The starting design was a helical minibinder of 91 residues, modelled with its second and third helices lying against UDP-N-acetyl-D-mannosamine dehydrogenase. All structures and binding changes described here were computed, with nothing measured at the bench.

Target sequence: MLHEIHNLDVCVLGLGAVGLPTALYIKDKGLNVYGYDISEKAVKRASSRGLRASVRWDDIPACDVYVICVSTLLKDDGSPDMDPVFDVCEKISEKMKRSSLVSIESTIVPGTCRKVYNEILNRKGFLVHVPHRYWEGDPVNYGVRQTRVIGGINDASLEKGVHFYGRVLDIPLHMVSEIEVAELCKIAENAYRYVQIAFAEELKMICKALKLDFEEVREACNTKWNIEILEARKGIGGHCLPKDVRYFIHLKPDLAIISRAATKVDEIYRKRIVKGSL

Starting binder sequence: MTIDELIRELDRLEREMDRAFDRPAGEPEYFRLLRDAFRFFRRAVNIYREAKRRYGNPGNRDFRRLRRRYRRLMRHLGRRLNDFLRRLSQQ

Backbone model:
């Protein structure tokens, strides 16, 4: 009875570093999985892994579940750019069933799901936000199957999302009472991580000025039971952390004092790395 | 309702929740228990929101006590639900 429901058609939109492993995980659960990406390269890579993937939206049937893993961006002025999510939601809206579940796993700013549901999906179907936690560096321990935060646009959506992720995909969940809590938690996690790394960078610069060995100071600090000073490498890179701290700052720039200072620290640190003065 | 009455509602809710999850339940009962779990979740959230609206002033020790009780209940519900879902997924 419930296993017959596992004949769901699932479309994963965005087949990059997060979306491809997500689609493969869903396929491994025995579901009918389709992949969509605008990049021919991403589709070719997904197809080489056995996924049914296409750059053409017309090749994707109407599905029971849509999982959105497209990258979110910054505009030229540094503000959040949700257009990749809006673009795929427009496509989904044209094709989705009235019973379809839409799940946004992409990192988004608070309010995005509400806008999508009301203005793009026209309140059709179900919408949840389940921020991804996939870490490419250790997918065995920090892959698709980690505890995930889930928020629903309404109670029926949350129920559908818990069924899909918890029962069908066997992913442990942490329910939140408002979808905006799920939206904020992801960018807050990454802003916090950014600040932690920026502190390590600042400490390294101070150590250099005092002619002390950073790694020795760091190691000594880390013998304390509640201290873990992170490594300071060549600046805070990657696609997620620099973007997500700026999403966080954008929400309330005047309140995001520590996060703003952390971006300045990283800017100074990077300049010192380039000059060879660290 | 007073803070103490709201806390007693959370206590009653936990007992009701435990009775629901402690009953033998398999695939035939899945959707009923899932619906019950969401009913428990929403009731707990509503109790907390009412308490916060009425008593959420800074420094209110009674509200902080209710908030701690609410957080414990929500963690308990999450654990019970995840354990149930995992058990069925492994069958």
């Amino acid at each position: 009875m419930l296993h017959e429901i596992h004949n769901l058609d699932v479309c994963v939109l965005g087949l990059g570093a997060v979306g491809l492993p997500t689609a493969l995980y869903i396929k491994d659960k025995g579901l009918n999985v389709y992949g969509y990406d605008i990049s021919e390269k991403a589709v070719k890579r997904a197809s080489s892994r056995g996924l049914r993937a296409s750059v053409r939206w017309d090749d994707i049937p109407a599905c029971d579940v849509y999982v959105i893993c497209v990258s979110t961006l910054l505009k030229d002025d540094g503000s959040p750019d949700m257009d990749p999510v809006f673009d795929v939601c427009e496509k989904i809206s044209e094709k989705m069933k009235r019973s379809s579940l839409v799940s946004i796993e992409s990192t988004i700013v608070p309010g995005t799901c509400r806008k999508v549901y009301n203005e793009i999906l026209n309140r059709k179907g179900f919408l949840v936000h389940v921020p991804h936690r996939y870490w490419e560096g250790d997918p065995v321990n920090y892959g698709v199957r980690q505890t995930r935060v889930i928020g629903g646009i309404n109670d029926a959506s949350l129920e559908k999302g818990v069924h899909f992720y918890g029962r069908v995909l066997d992913i442990p969940l942490h329910m939140v009472s408002e979808i905006e809590v799920a939206e904020l938690c992801k960018i807050a996690e990454n802003a916090y991580r950014y600040v932690q790394i920026a502190f390590a960078e600042e400490l390294k610069m101070i150590c250099k000025a005092l002619k002390l060995d950073f790694e020795e100071v760091r190691e000594a600090c880390n013998t304390k039971w509640n201290i873990e000073i992170l490594e300071a490498r060549k600046g805070i890179g990657g696609h997620c952390l620099p973007k997500d701290v700026r999403y966080f700052i954008h929400l309330k720039p005047d309140l995001a004092i520590i996060s703003r200072a952390a971006t300045k620290v990283d800017e100074i640190y990077r300049k010192r790395i380039v000059k060879g003065s660290l | 309702m007073t803070i103490d009455e709201l806390i007693r509602e959370l206590d009653r809710l936990e007992r009701e929740m435990d009775r629901a999850f402690d009953r033998p339940a398999g695939e035939p009962e899945y959707f009923r228990l899932l619906r019950d779990a969401f009913r428990f979740f929403r009731r707990a959230v509503n109790i907390y929101r009412e308490a916060k609206r009425r008593y959420g002033n800074p420094g209110n020790r009674d509200f902080r006590r209710l908030r701690r009780r609410y957080r414990r209940l929500m963690r308990h519900l999450g654990r019970r639900l995840n354990d149930f879902l995992r058990r069925l997924s492994q069958q």

At the centre of the interface, binder F38 and F41 on helix 2 shared a hydrophobic patch around target L158 and M175, which L81 approached from helix 3. To one side, binder Y30 and F31 met target H163, while L85 and L88 lay against target R167. Salt bridges joined binder E27, R42 and R49 to target R167, D155 and E178, respectively. Each mutant was compared with the parent sequence, meaning the best design up to that point.

The F31H/R42M mutant was predicted to bind worse. In the parent sequence, F31 had rested on target H163 and R42 had paired with target D155. Methionine cannot keep that salt bridge, a plausible cost, but the mutant could not be placed reliably and its contacts were unknown.

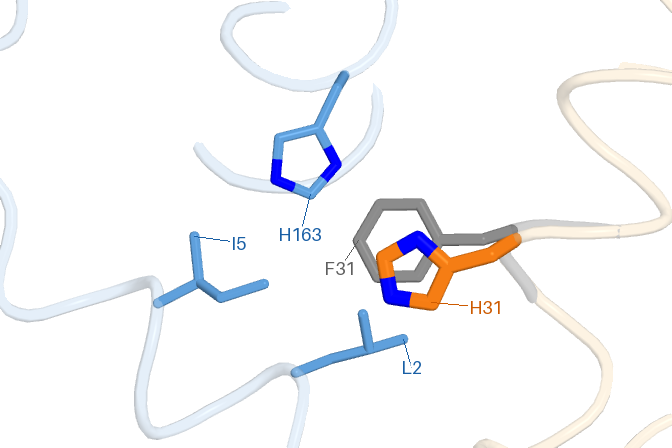
F31H overlaid on the earlier design's pose, with the old side chain in gray, the new one in orange and target L2, I5 and H163 in blue. Each close-up shows one of several predicted models, with close polar atoms joined by dashes; the discussion ignores those that don't recur across predictions.

Weaker binding was predicted for F31L/V45E. It removed the ring beside target H163 and put a charge where valine had touched target S177, next to the acidic E178. No dependable pose emerged, and either mutation could have been responsible.

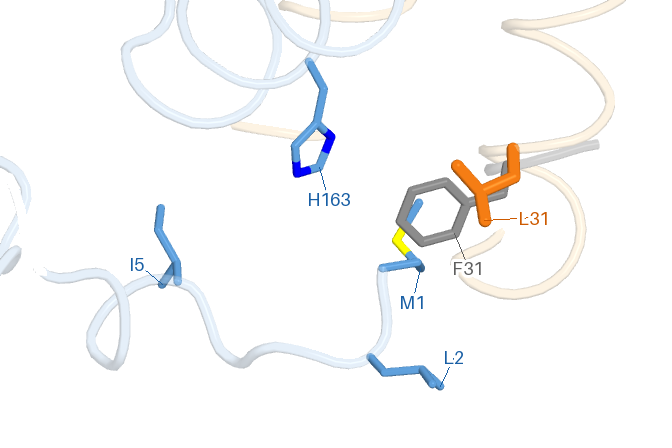
F31L with target M1, L2, I5 and H163.

L34E/L81F was also predicted to bind more weakly. Binder L34 had leaned on target E159, and L81 on target M175. The new arrangement was uncertain, though a glutamate at position 34 might have been repelled by E159.

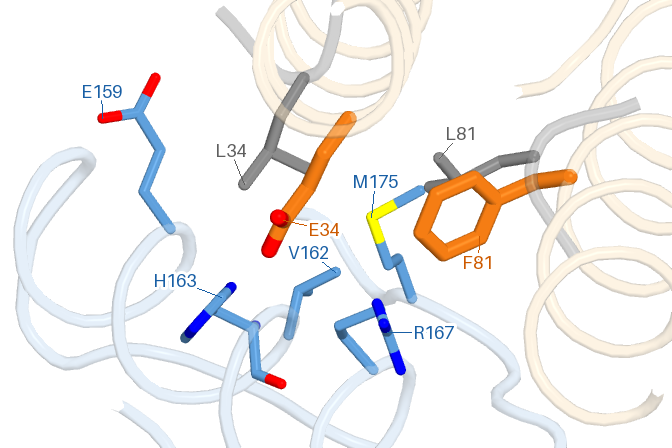
L34E/L81F with target E159, V162, H163, R167 and M175.

The single mutant F38W was predicted to bind far worse. Phenylalanine had nestled among target L158, E159, V162 and M175, whereas the tryptophan mutant found no convincing pose. The larger, rigid indole was probably a poor fit for this central site.

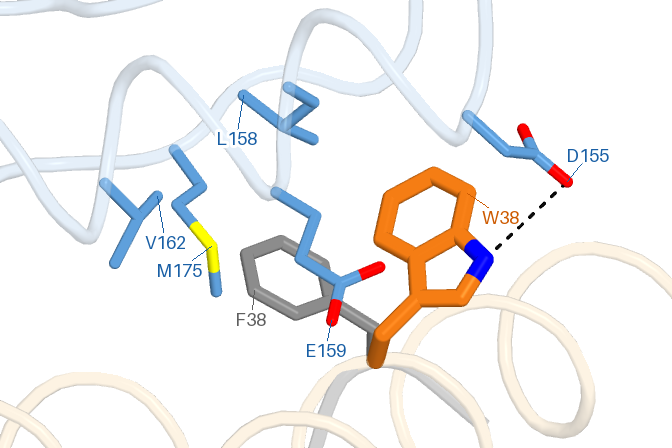
F38W with target D155, L158, E159, V162 and M175.

For F41Y/S89W, the prediction was weaker binding. Binder F41 had covered target L158 and the stretch from M175 to S177, while S89 had touched target D170. A hydroxyl on the hydrophobic patch or extra bulk beside D170 might have interfered, but the placement was too uncertain to tell.

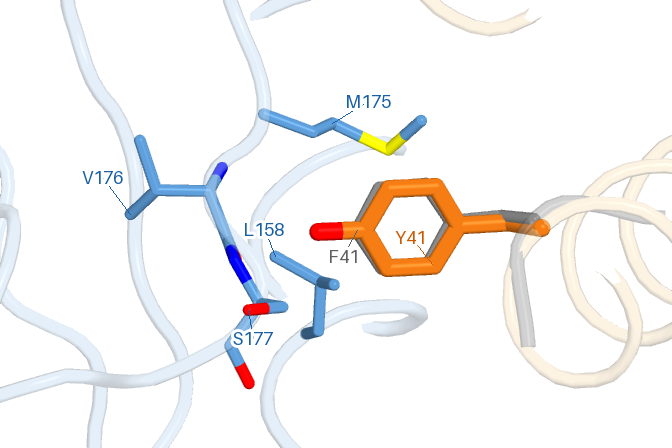
F41Y with target L158, M175, V176 and S177.

F38Y/V45F was predicted to bind much more weakly. It enlarged both the central side chain and the one facing target S177, and gave no trustworthy pose. The result agreed with F38W in suggesting limited room at position 38, although V45F could also have contributed.

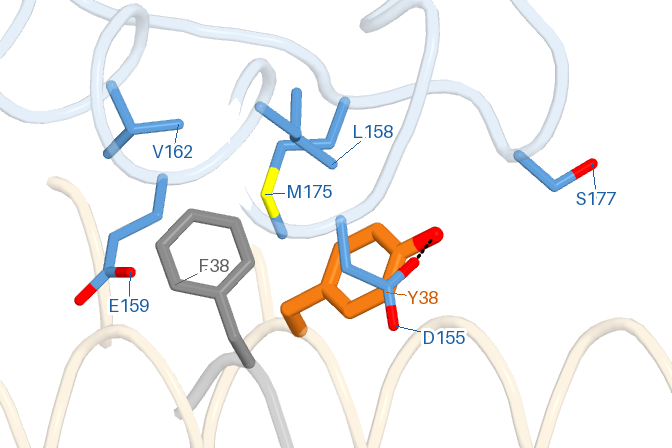
F38Y with target D155, L158, E159, V162, M175 and S177.

F38M was predicted to bind far more tightly and became the parent sequence. Methionine kept the same target partners as phenylalanine: L158, E159, V162 and M175. Around it, binder L34 now reached target V162 and H163, and binder R35 reached target E159. A slimmer, flexible hydrophobic chain may have let helix 2 settle more snugly than any of the aromatic rings allowed.

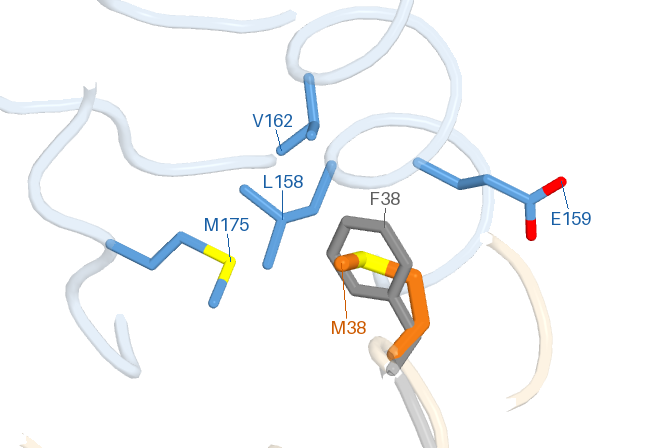
F38M with target L158, E159, V162 and M175.

Added to this parent sequence, F41M/V45S weakened predicted binding. M41 retained the ring's target neighbours, and S45 formed a hydrogen bond with target S177 in place of valine's packing. Although some contacts appeared elsewhere, binder E27 lost its salt bridge to target R167, and binder L34 and N82 lost touch with target V162 and P172. A local gain thus seemed to come at a cost to the wider fit.

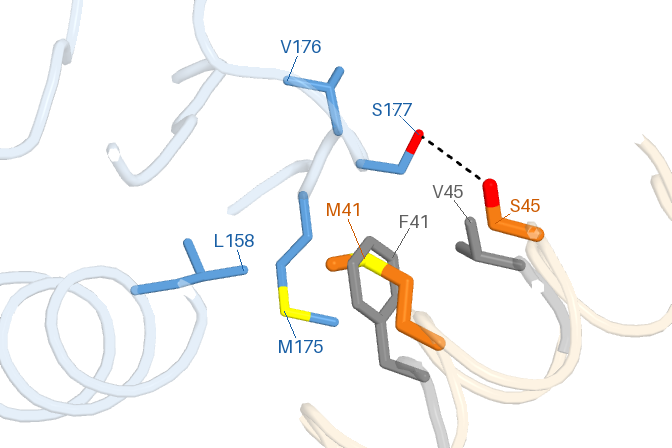
F41M/V45S with target L158, M175, V176 and S177.

The F31W/L34K mutant was predicted to bind worse. W31 touched target M1 and H163, as F31 had. K34 formed a salt bridge with target E159 but gave up leucine's contact with V162, and binder R35 lost its own bridge to E159. The lysine appeared to exchange one ion pair for another while sacrificing hydrophobic packing.

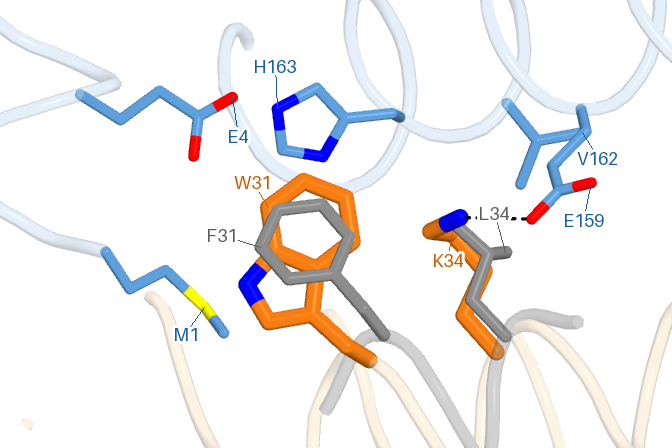
F31W/L34K with target M1, E4, E159, V162 and H163.

Q90R left predicted binding about the same and was not kept. Glutamine had made no lasting contact with the target. Arginine paired with target D170 but also came near the positive target R145, so attraction and repulsion may have cancelled.

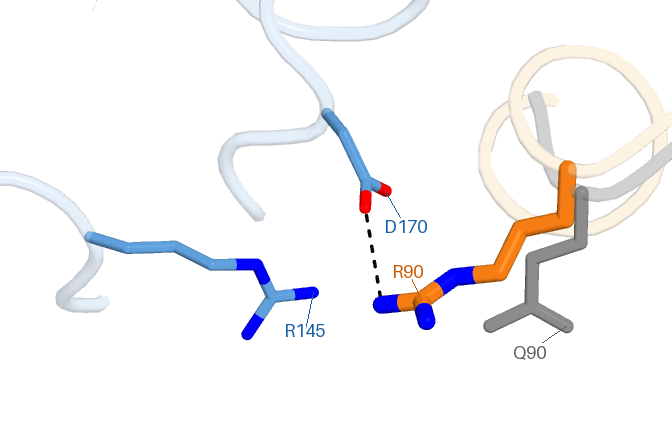
Q90R with target R145 and D170.

F21L/N46D was predicted to bind about as well as the parent sequence, which stayed in place. Neither position engaged the target steadily before or after mutation. Binder L34 slipped away from target V162 with no evident penalty.

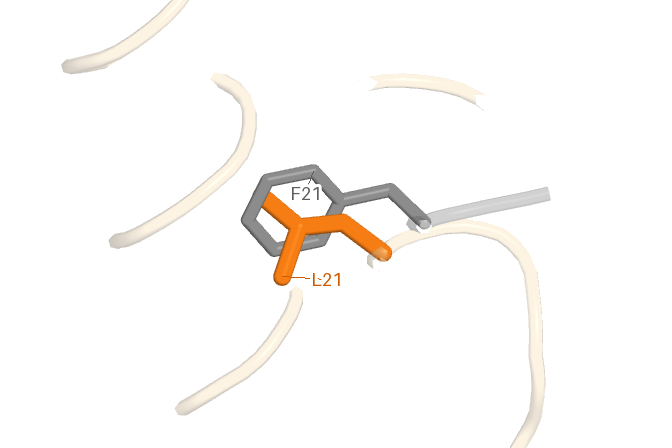
F21L, with no target residue near enough to be drawn.

L77F/L88F was predicted to bind far better, and both mutations joined F38M in the parent sequence. On helix 3, L77 had only grazed target M175, whereas F77 settled against it. F88 kept the packing on target R167 and added a backbone hydrogen bond to it. Binder L85 and S89 also gained contacts with target V162 and R167, respectively, although binder R86 drew near the like-charged target R145. Aromatic rings sit well against both methionine and arginine, which may explain the gain, but neither mutation was tested alone.

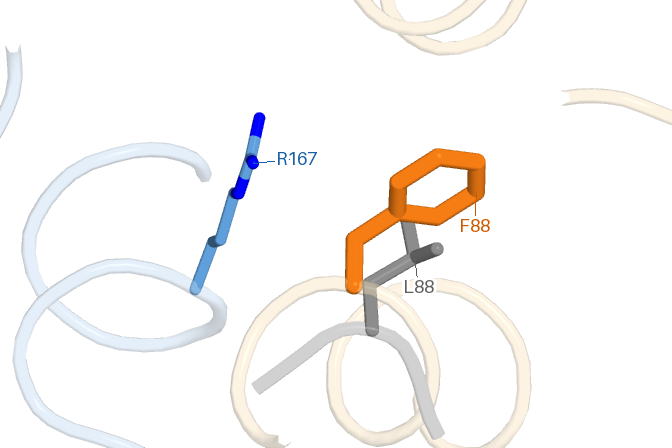
L88F with target R167.

With L34T, the design was predicted to bind more weakly. Leucine had lain against target E159 and H163, while threonine only brushed E159 and V162. The shorter, more polar side chain probably could not span the gap to the target helix, and threonine is also less comfortable in a helix.

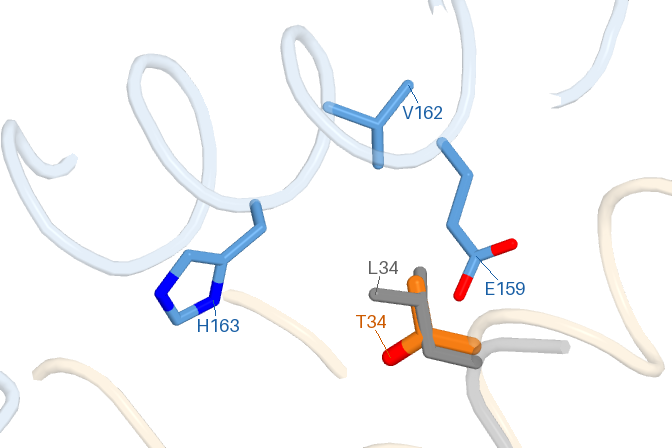
L34T with target E159, V162 and H163.

Much weaker binding was predicted for Y30D/L34R. Binder Y30 had hydrogen-bonded to target H163 and laid its ring against H163 and R167, a role that a short aspartate would struggle to fill. L34R meanwhile put a charge in place of the leucine at target E159 and H163. No reliable pose was available to show which mattered more.

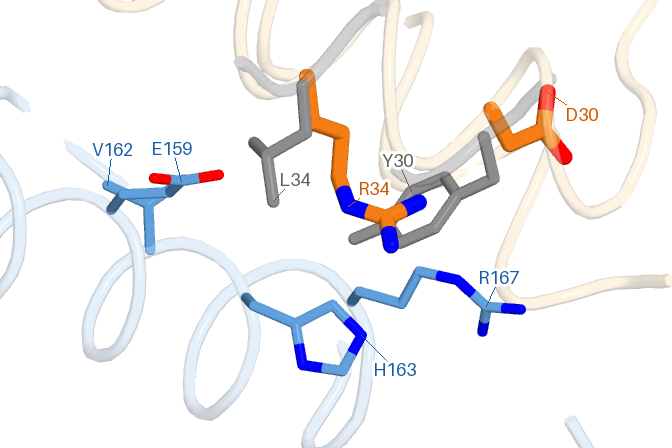
Y30D/L34R with target E159, V162, H163 and R167.

L85V/F88W was predicted to bind worse. W88 preserved both the packing and the backbone hydrogen bond at target R167. V85 touched target G166 and R167 but no longer reached V162, which binder L34 picked up instead. Leucine's reach may have mattered, though the bulkier ring at position 88 could also have been at fault.

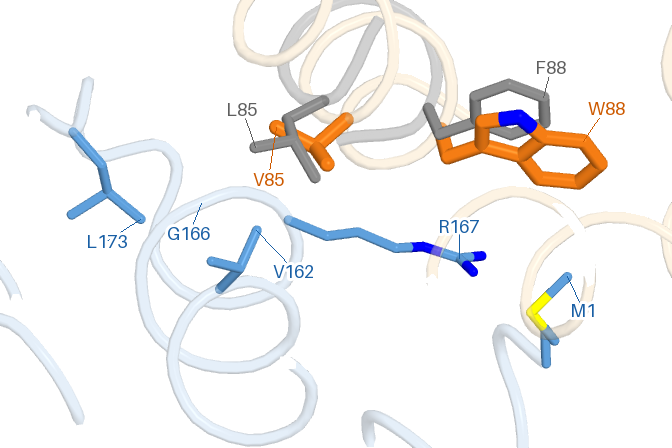
L85V/F88W with target M1, V162, G166, R167 and L173.

L85I/F88Y likewise lowered predicted binding. Y88 kept phenylalanine's contacts, while I85 stayed on target G166 and traded V162 for R167. Since isoleucine and valine both branch close to the backbone, shape may have counted for more than size at position 85, but each was tested only alongside a change at 88.

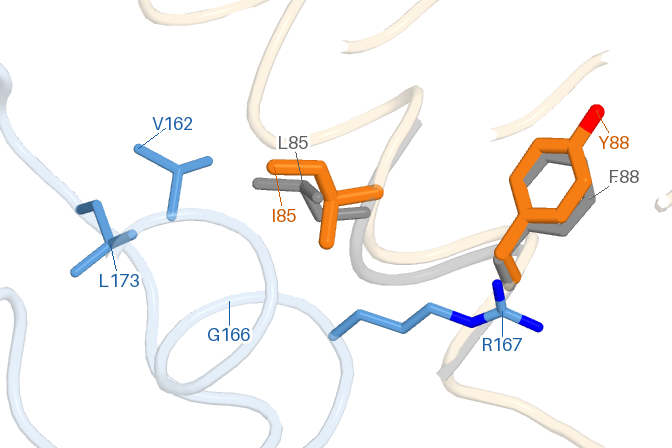
L85I/F88Y with target V162, G166, R167 and L173.

R49K made little difference to predicted binding and was not carried forward. Lysine maintained the salt bridge with target E178 but dropped arginine's hydrogen bond to target S177, suggesting that this bond added little.

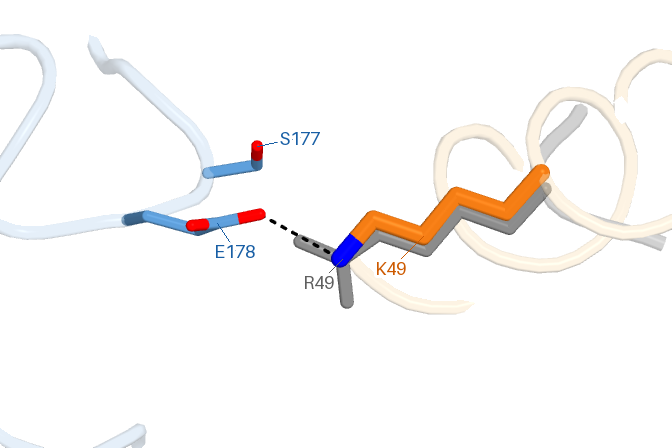
R49K with target S177 and E178.

The best design overall was F38M/L77F/L88F. It was predicted to bind far more tightly than the starting design, and its interface was modelled with confidence.

Final binder sequence: MTIDELIRELDRLEREMDRAFDRPAGEPEYFRLLRDAMRFFRRAVNIYREAKRRYGNPGNRDFRRLRRRYRRLMRHFGRRLNDFLRRFSQQ

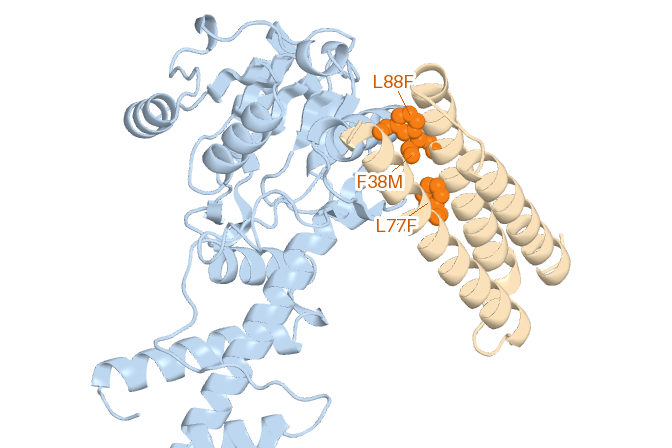
The whole final complex, with the target in pale blue, the binder in pale orange and the side chains changed by F38M/L77F/L88F as orange spheres.

The predictions favored a binder that covered target L158, V162 and M175 with well-fitted hydrophobic side chains. The clearest preference was for flexible methionine at binder position 38, accompanied by F41 and L81, with phenylalanines at 77 and 88 favored as a pair against target M175 and R167. Leucine remained the preferred residue at binder 34 and 85, and Y30 and F31 stayed against target H163, although among these only position 34 was tested alone. Around the rim, binder E27, R35 and R42 complemented the charges of target R167, E159 and D155, and either arginine or lysine at 49 served for target E178.

The predictions disfavored larger rings at binder position 38 and a short polar residue at 34. On the less certain evidence of paired mutations, they also argued against charges at 34, beta-branched residues at 85, and giving up the ring at 30 or the positive charge at 42.